Editing a nanobody against a Rhodococcus BON domain-containing protein

The starting design is a nanobody (VHH) that sets all three CDR loops against a BON domain-containing protein from Rhodococcus. The effects described here, structures and outcomes alike, are computed predictions and may not match real binding.

Target sequence, possibly a single domain of the protein: MEFESRLPQYVVAHIRRVFAEDPRTSELGVRVSIRGETVHLSGEVSTQHRKHELESIVAEIYPDVQVHNDIHVVSSAEPQPECEDLT

Starting nanobody: DVQLVESGGGLVHPGGSLRLSCAASGRTPGIIAIGWFRQAPGKDREFVAAILWLSGDTYYADSVQGRFTISRDNDKNSVYLQMNSLKPEDTAVYYCAALTAIKPVLEPENYKYWGRGTQVTVSS

Predicted complex (target, then binder):
Amino acid sequence: MEFESRLPQYVVAHIRRVFAEDPRTSELGVRVSIRGETVHLSGEVSTQHRKHELESIVAEIYPDVQVHNDIHVVSSAEPQPECEDLT
Amino acid sequence: DVQLVESGGGLVHPGGSLRLSCAASGRTPGIIAIGWFRQAPGKDREFVAAILWLSGDTYYADSVQGRFTISRDNDKNSVYLQMNSLKPEDTAVYYCAALTAIKPVLEPENYKYWGRGTQVTVSS
Repeated sequence: MEFESRLPQYVVAHIRRVFAEDPRTSELGVRVSIRGETVHLSGEVSTQHRKHELESIVAEIYPDVQVHNDIHVVSSAEPQPECEDLT
Repeated sequence: DVQLVESGGGLVHPGGSLRLSCAASGRTPGIIAIGWFRQAPGKDREFVAAILWLSGDTYYADSVQGRFTISRDNDKNSVYLQMNSLKPEDTAVYYCAALTAIKPVLEPENYKYWGRGTQVTVSS
């Protein structure tokens, strides 16, 4: 409904600002959106700890809002092929 | 854990004005909207007005549009309802309530925190 469309916009903006301002959680690849009555987190982070931290920050601001955490953890220890080390 | 306290109710003649206040305390950063609702004896609670906490966007019931103004003081955790051109039909207990979930602002069942109410009586 049209009058409810402004609720998601300002909630998203507030969460994005909090994420940008926290030096422990400034993630360039994390996106925040609203679908229905739920905050959706998506994107990629380097650790499971960071994934949980971002969700916890939302729960601290909005304890009565449902959060769906679709963030993928992508290992920062990307291995080089071992055979490349010998060459 | 939001606490809400209404004030400013009273008795006025038709055509008069009142200003209600709603003081919020506790976990106020989690408030999404403050709504005013009213309940006359023998009736269900009805939506009057709402304001989004951060943006200041406002919503009004058709019956009060143009007569009532909801506002928020940015420096305080208080919301005000200025009620002008009051009619006997506006007689009710007025409640403020806090919305803390992403849900429609018009429906009283969506509001988790409620004040105790303040009586407004409009009569000759």

Numbering is sequential along each chain, with no antibody scheme. The binder's I32, L52, L54 and Y59 cover a helical face of the target that includes F3, L7, Y10, V11 and H14, while binder D57 forms a salt bridge with target R6. In CDR3, I102 nestles among target V11, I34, E37 and V65, and T100 and K112 hold target D64. Each step edits the parent sequence, the best design up to that point, and is compared with it.

What does I32L/L52V/P104M do? Computed binding is about unchanged, and the parent sequence stays. In CDR1, L32 trades target Y10 for L7, while the shorter V52 in CDR2 gives up target L7. M104 in CDR3 only grazes the target. The hydrophobic contacts seem to be redistributed with little net effect.

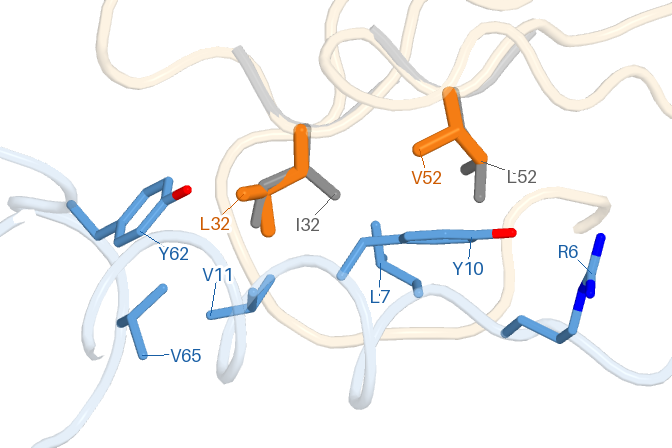
I32L and L52V near target L7, Y10, V11 and Y62, with old side chains gray, new ones orange and target residues blue. The close-ups each come from a single predicted structure, whose polar contacts are dashed; some don't hold up in repeat predictions, and the text doesn't count them.

How does Y59S in CDR2 fare? It is expected to enhance affinity, and it is carried forward. The tyrosine lay against target F3 and R6, whereas serine touches only F3. The ring is evidently dispensable here, though the contacts do not explain the gain.

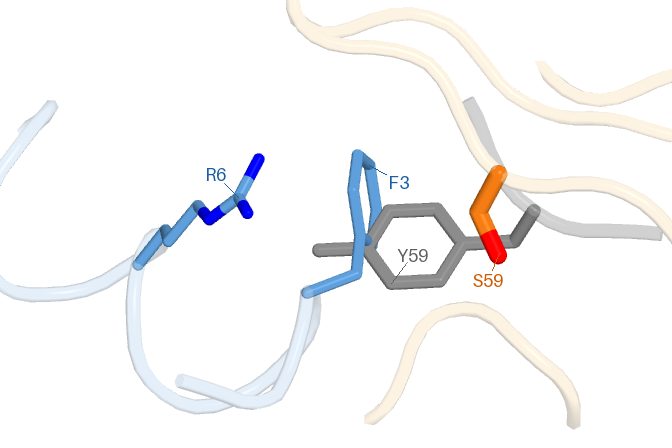
Y59S beside target F3 and R6.

What follows from L54V, also in CDR2? Computed binding goes down, so the edit is dropped. Leucine spans target Y10 and H14, but valine reaches only Y10. Being a carbon shorter, it probably cannot cover both rings on this helix.

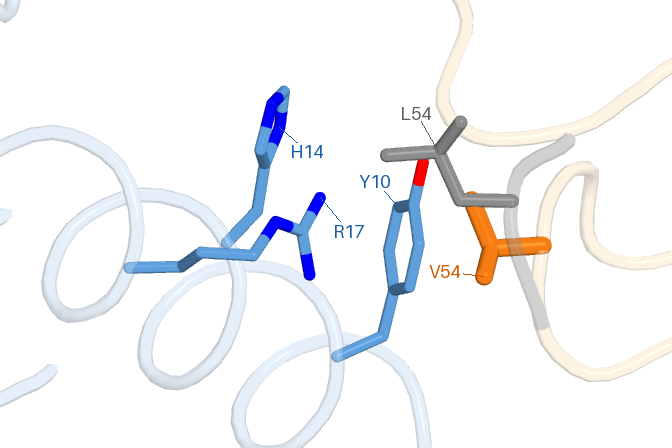
L54V with target Y10, H14 and R17.

What happens with L52R/D57W? The variant is far less likely to bind, by the model, which finds no reliable placement for it, and it is discarded. In the parent sequence, L52 rests on target F3, L7 and Y10, and D57 pairs with target R6. Putting a charge into a hydrophobic patch and losing a salt bridge could each be costly.

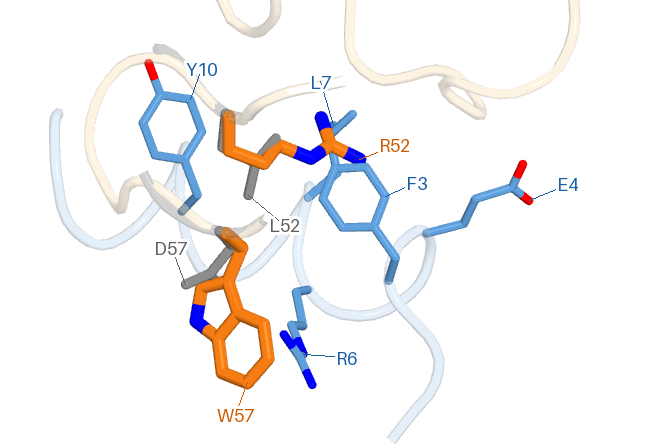
L52R and D57W overlaid on the parent's pose, near target F3, R6, L7 and Y10.

How does L52T/L54V compare? It underperforms in silico and is not kept. T52 retains target F3 but loses L7 and Y10, V54 again misses target H14, and binder I102 leaves target L7. Since L54V was unfavorable alone, the threonine need not be to blame.

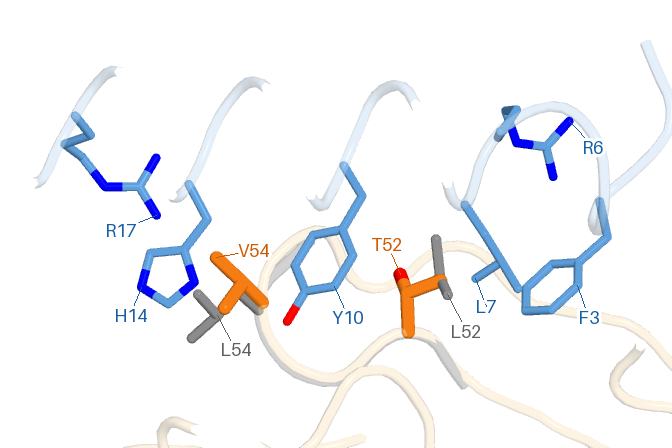
L52T and L54V near target F3, L7, Y10 and H14.

What comes of G30S/V105P? This variant is expected to be a stronger binder and becomes the parent sequence. In CDR1, serine adds a hydrogen bond to the backbone of target I61, which glycine only brushed. In CDR3, proline gives up valine's backbone hydrogen bond to target E4 but lies against F3, E4 and L7, as binder L52 loses L7. The new polar anchor, the broader contact or a stiffer loop could each contribute.

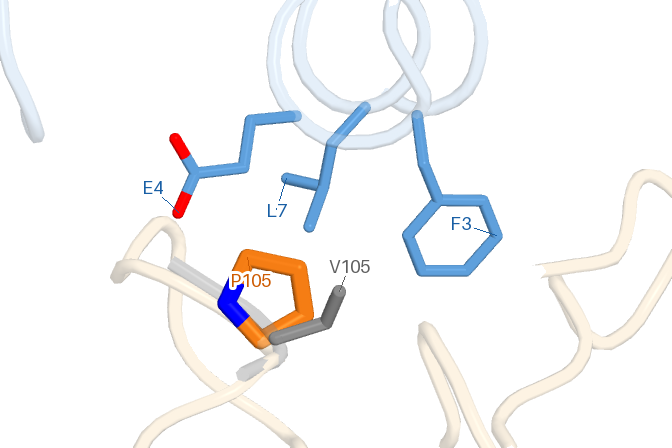
V105P with target F3, E4 and L7.

Does S59Y/L106N change the picture? It is expected to reduce affinity, so the parent sequence stands. The restored tyrosine regains target R6 and hydrogen bonds to the backbone of target F3, but N106 in CDR3 loses leucine's faint touch on F3. Binder D57 also slips off target F3, and P105 off target E4. Those losses may outweigh the gains.

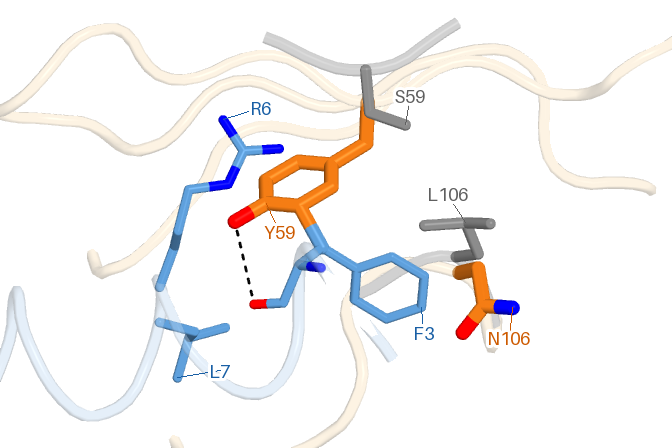
S59Y and L106N near target F3, R6 and L7.

What about D57E/P104T? Computed binding falls, and neither edit is kept. The longer glutamate preserves the salt bridge to target R6 but loses target F3, while T104 makes firmer contact with target E4 than proline did. Aspartate may fit more snugly, or CDR3 may miss the rigidity of proline.

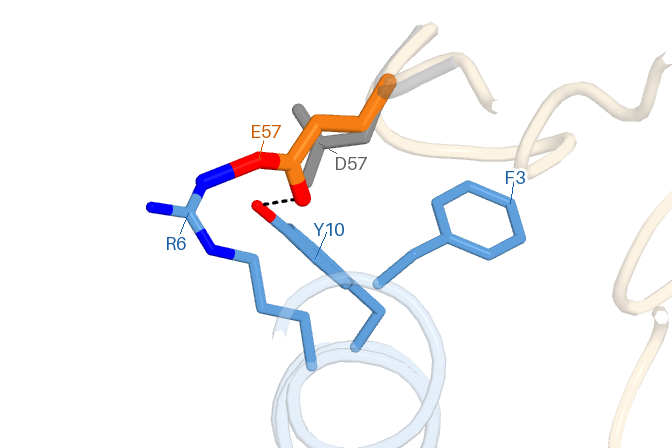
D57E with target F3, R6 and Y10.

How does the CDR3 pair I102P/Y113F perform? It is less likely to bind, by the model, and is set aside. Proline keeps target I34, E37 and V65 but does not reach L7 or V11 as isoleucine did. Residue 113 only skims target D64 either way, so poorer filling of the hydrophobic site at 102 is the likelier cause.

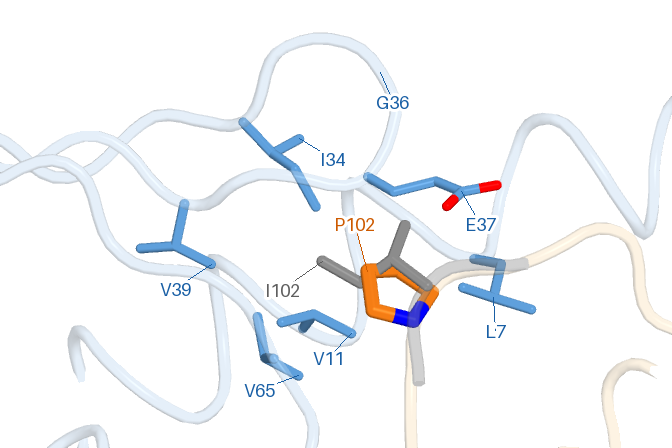
I102P among target L7, V11, I34, E37 and V65.

What is the effect of L52G/S59Y/K112M? It outperforms the parent sequence in silico and replaces it. Glycine largely gives up leucine's contacts with target F3 and R6, and Y59 touches F3 as serine did. In CDR3, methionine stays against target D64 without lysine's salt bridge, while binder Y113 gains a hydrogen bond to D64. Binder A33 now meets target L7, I32 leaves target Y10, and I102 exchanges target L7 and V11 for P8. Removing the side chain at 52 may let the helix settle differently, but no single edit can be credited.

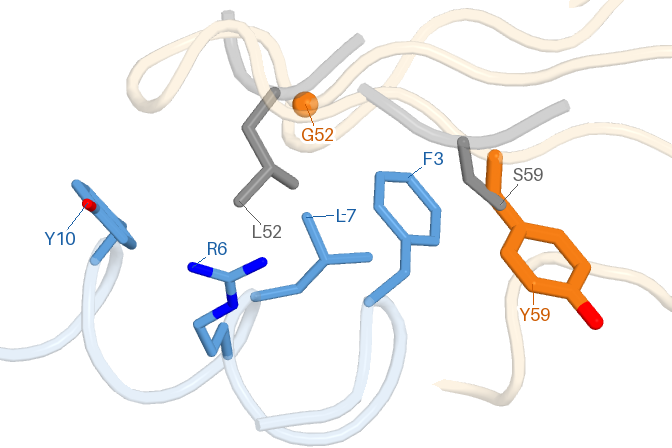
L52G and S59Y near target F3, R6, L7 and Y10.

What does D57Y/L99Y/P104Y bring? Computed binding drops sharply, with no dependable bound structure, and the variant is dropped. D57 had held target F3 and R6, P104 had touched target E4, and L99 in CDR3 had grazed target L7. The tyrosines remove a salt bridge and may crowd the interface.

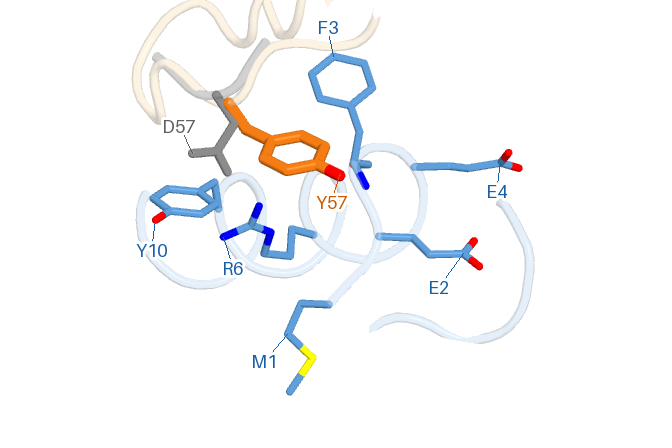
D57Y overlaid on the parent's pose, near target F3, R6 and Y10.

Where does L54V/S55V/K103N lead? It is expected to be a weaker binder, so the parent sequence remains. V54 has no lasting hold on target Y10 or H14, while V55 in CDR2 touches Y10 as serine did. In CDR3, asparagine replaces lysine's salt bridge to target E37 with a hydrogen bond. Both the lost coverage and the lost charge pairing plausibly matter.

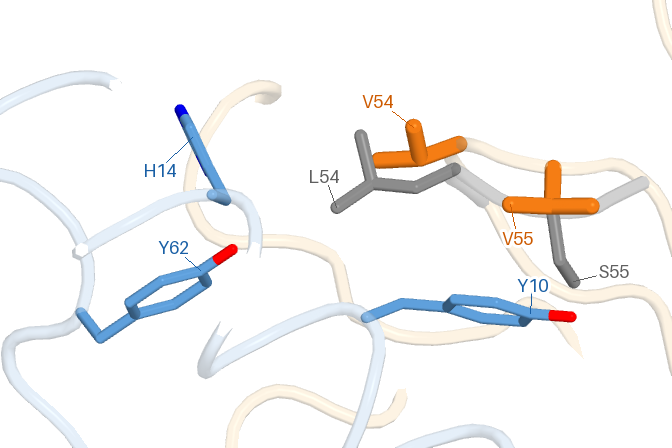
L54V and S55V near target Y10, H14 and Y62.

Does T100S make a difference? Computed binding holds about level, and the parent sequence is retained. Serine touches and hydrogen bonds to target D64 just as threonine does, suggesting that the methyl group adds little. The bond from binder S30 to target I61 disappears without evident cost.

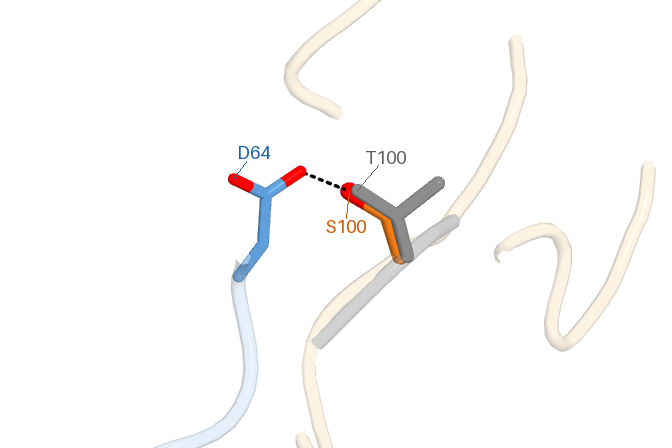
T100S beside target D64.

What happens on reverting two positions with S30G/G52L? The variant underperforms in silico, so S30 and G52 stay. Glycine loses the hydrogen bond to target I61. Leucine settles on target F3 and Y10, and other contacts with Y10 and V11 form, but binder I32 and A33 lose target L7, and D57 loses target F3. This fits the idea that room at 52 brings L7 closer to CDR1, although the edits are not separated.

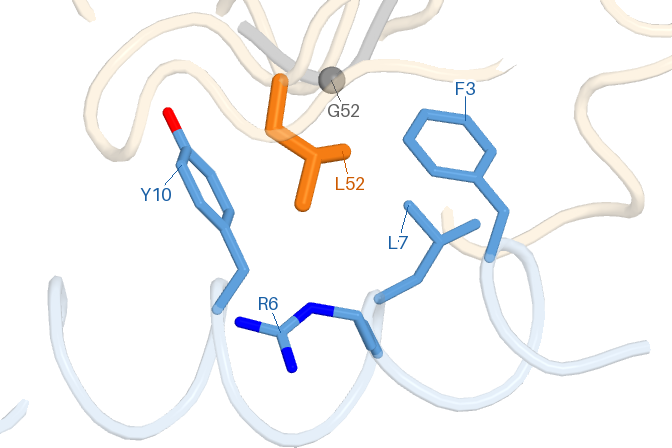
G52L with target F3, R6, L7 and Y10.

How does S55Y/L99S/A101L turn out? It is expected to reduce affinity greatly and is not adopted. Y55 keeps target Y10 and adds a hydrogen bond to target R17. In CDR3, L101 presses on target D64, which alanine only brushed, and S99 loses a faint contact with target L7. Despite further gains, binder R27, A33 and A50 let go of target E60, L7 and F3, respectively, so the added bulk may shift the whole binder.

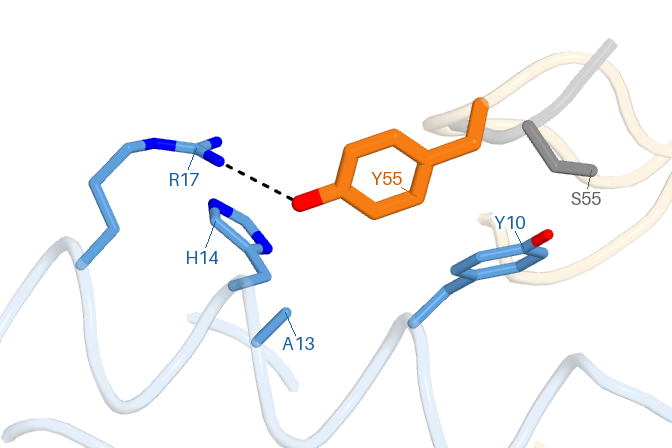
S55Y near target Y10, A13, H14 and R17.

What results from P29N/S55I/P104T? The variant is expected to be a much weaker binder and is discarded. Residue 29 in CDR1 stays peripheral, I55 keeps target Y10, and T104 loses target E4. Binder A50 and D57 leave target F3, and the salt bridge from D57 to target R6 breaks. That disruption, perhaps with looser loops from the lost prolines, could account for the drop.

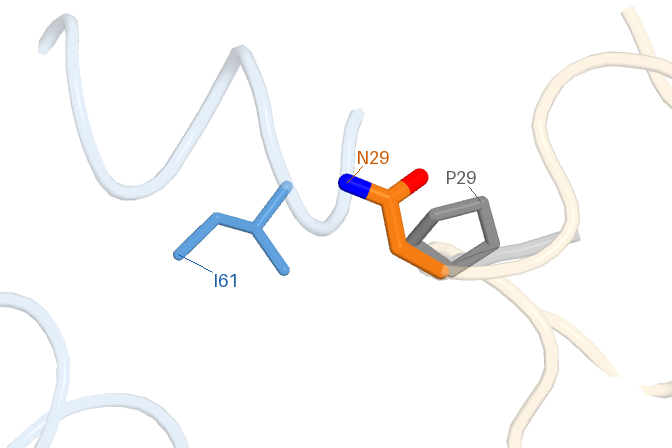
P29N beside target I61.

And K103E/P104A? It is far less likely to bind, by the model, which cannot place it with any certainty, and it goes no further. K103 had paired with target E37, and P104 had rested against target E4. A glutamate facing E37 would turn attraction into repulsion, a likely cause, though the alanine may contribute.

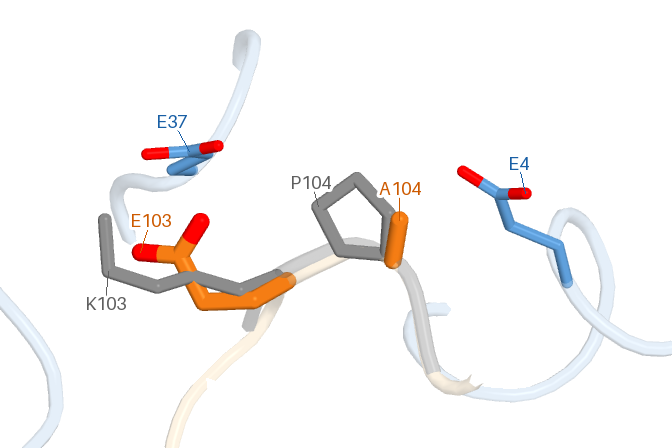
K103E and P104A overlaid on the parent's pose, near target E4 and E37.

What does S55L do alone? Computed binding goes down, and the serine stays. Leucine touches target Y10 as serine did, and binder I102 gains target V11 and I34, but D57 loses its salt bridge to target R6. A larger side chain here seems to disturb neighboring CDR2 contacts.

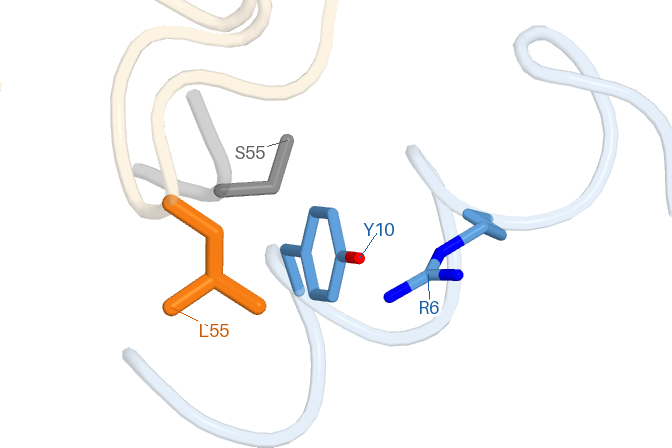
S55L with target R6 and Y10.

The best design overall differs from the start by G30S/L52G/V105P/K112M, with position 59 back at tyrosine. It is expected to be a far stronger binder than the starting design, and its interface is predicted with confidence.

Final nanobody: DVQLVESGGGLVHPGGSLRLSCAASGRTPSIIAIGWFRQAPGKDREFVAAIGWLSGDTYYADSVQGRFTISRDNDKNSVYLQMNSLKPEDTAVYYCAALTAIKPPLEPENYMYWGRGTQVTVSS

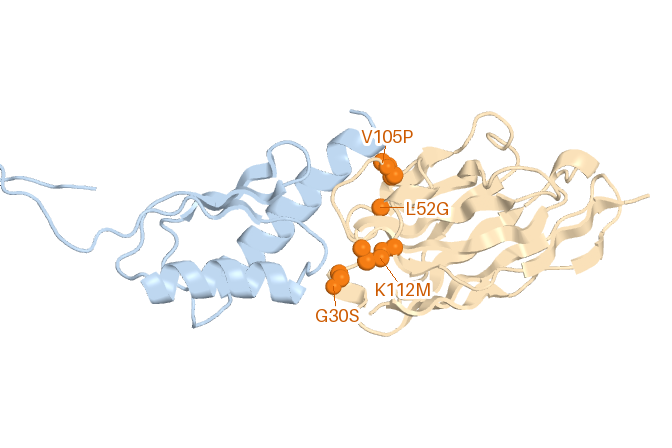
The final complex, with the target pale blue, the binder pale orange and side chains that differ from the start as orange spheres.

The predictions favor close hydrophobic coverage of the target's F3, L7 and V11, supplied by binder I32, A33, A50, Y59 and P105. They favor a leucine at 54 to span target Y10 and H14, and an isoleucine at 102 against target P8, E37 and V65. Glycine at 52, serine at 30, proline at 105 and methionine at 112 are favored in combination, with their separate contributions unknown. The preference at 59 appears to depend on context.

Around this core, the predictions favor aspartate at 57 for target R6, lysine at 103 for target E37 and a small hydroxyl side chain at 100 for target D64. Binder Y113 also bonds to D64, while R27 and S30 bond to the backbone of target E60 and I61. They disfavor shortening L54 and enlarging S55. On the weaker evidence of combined edits, they also disfavor arginine at 52, aromatics at 57, proline at 102 and a negative charge at 103.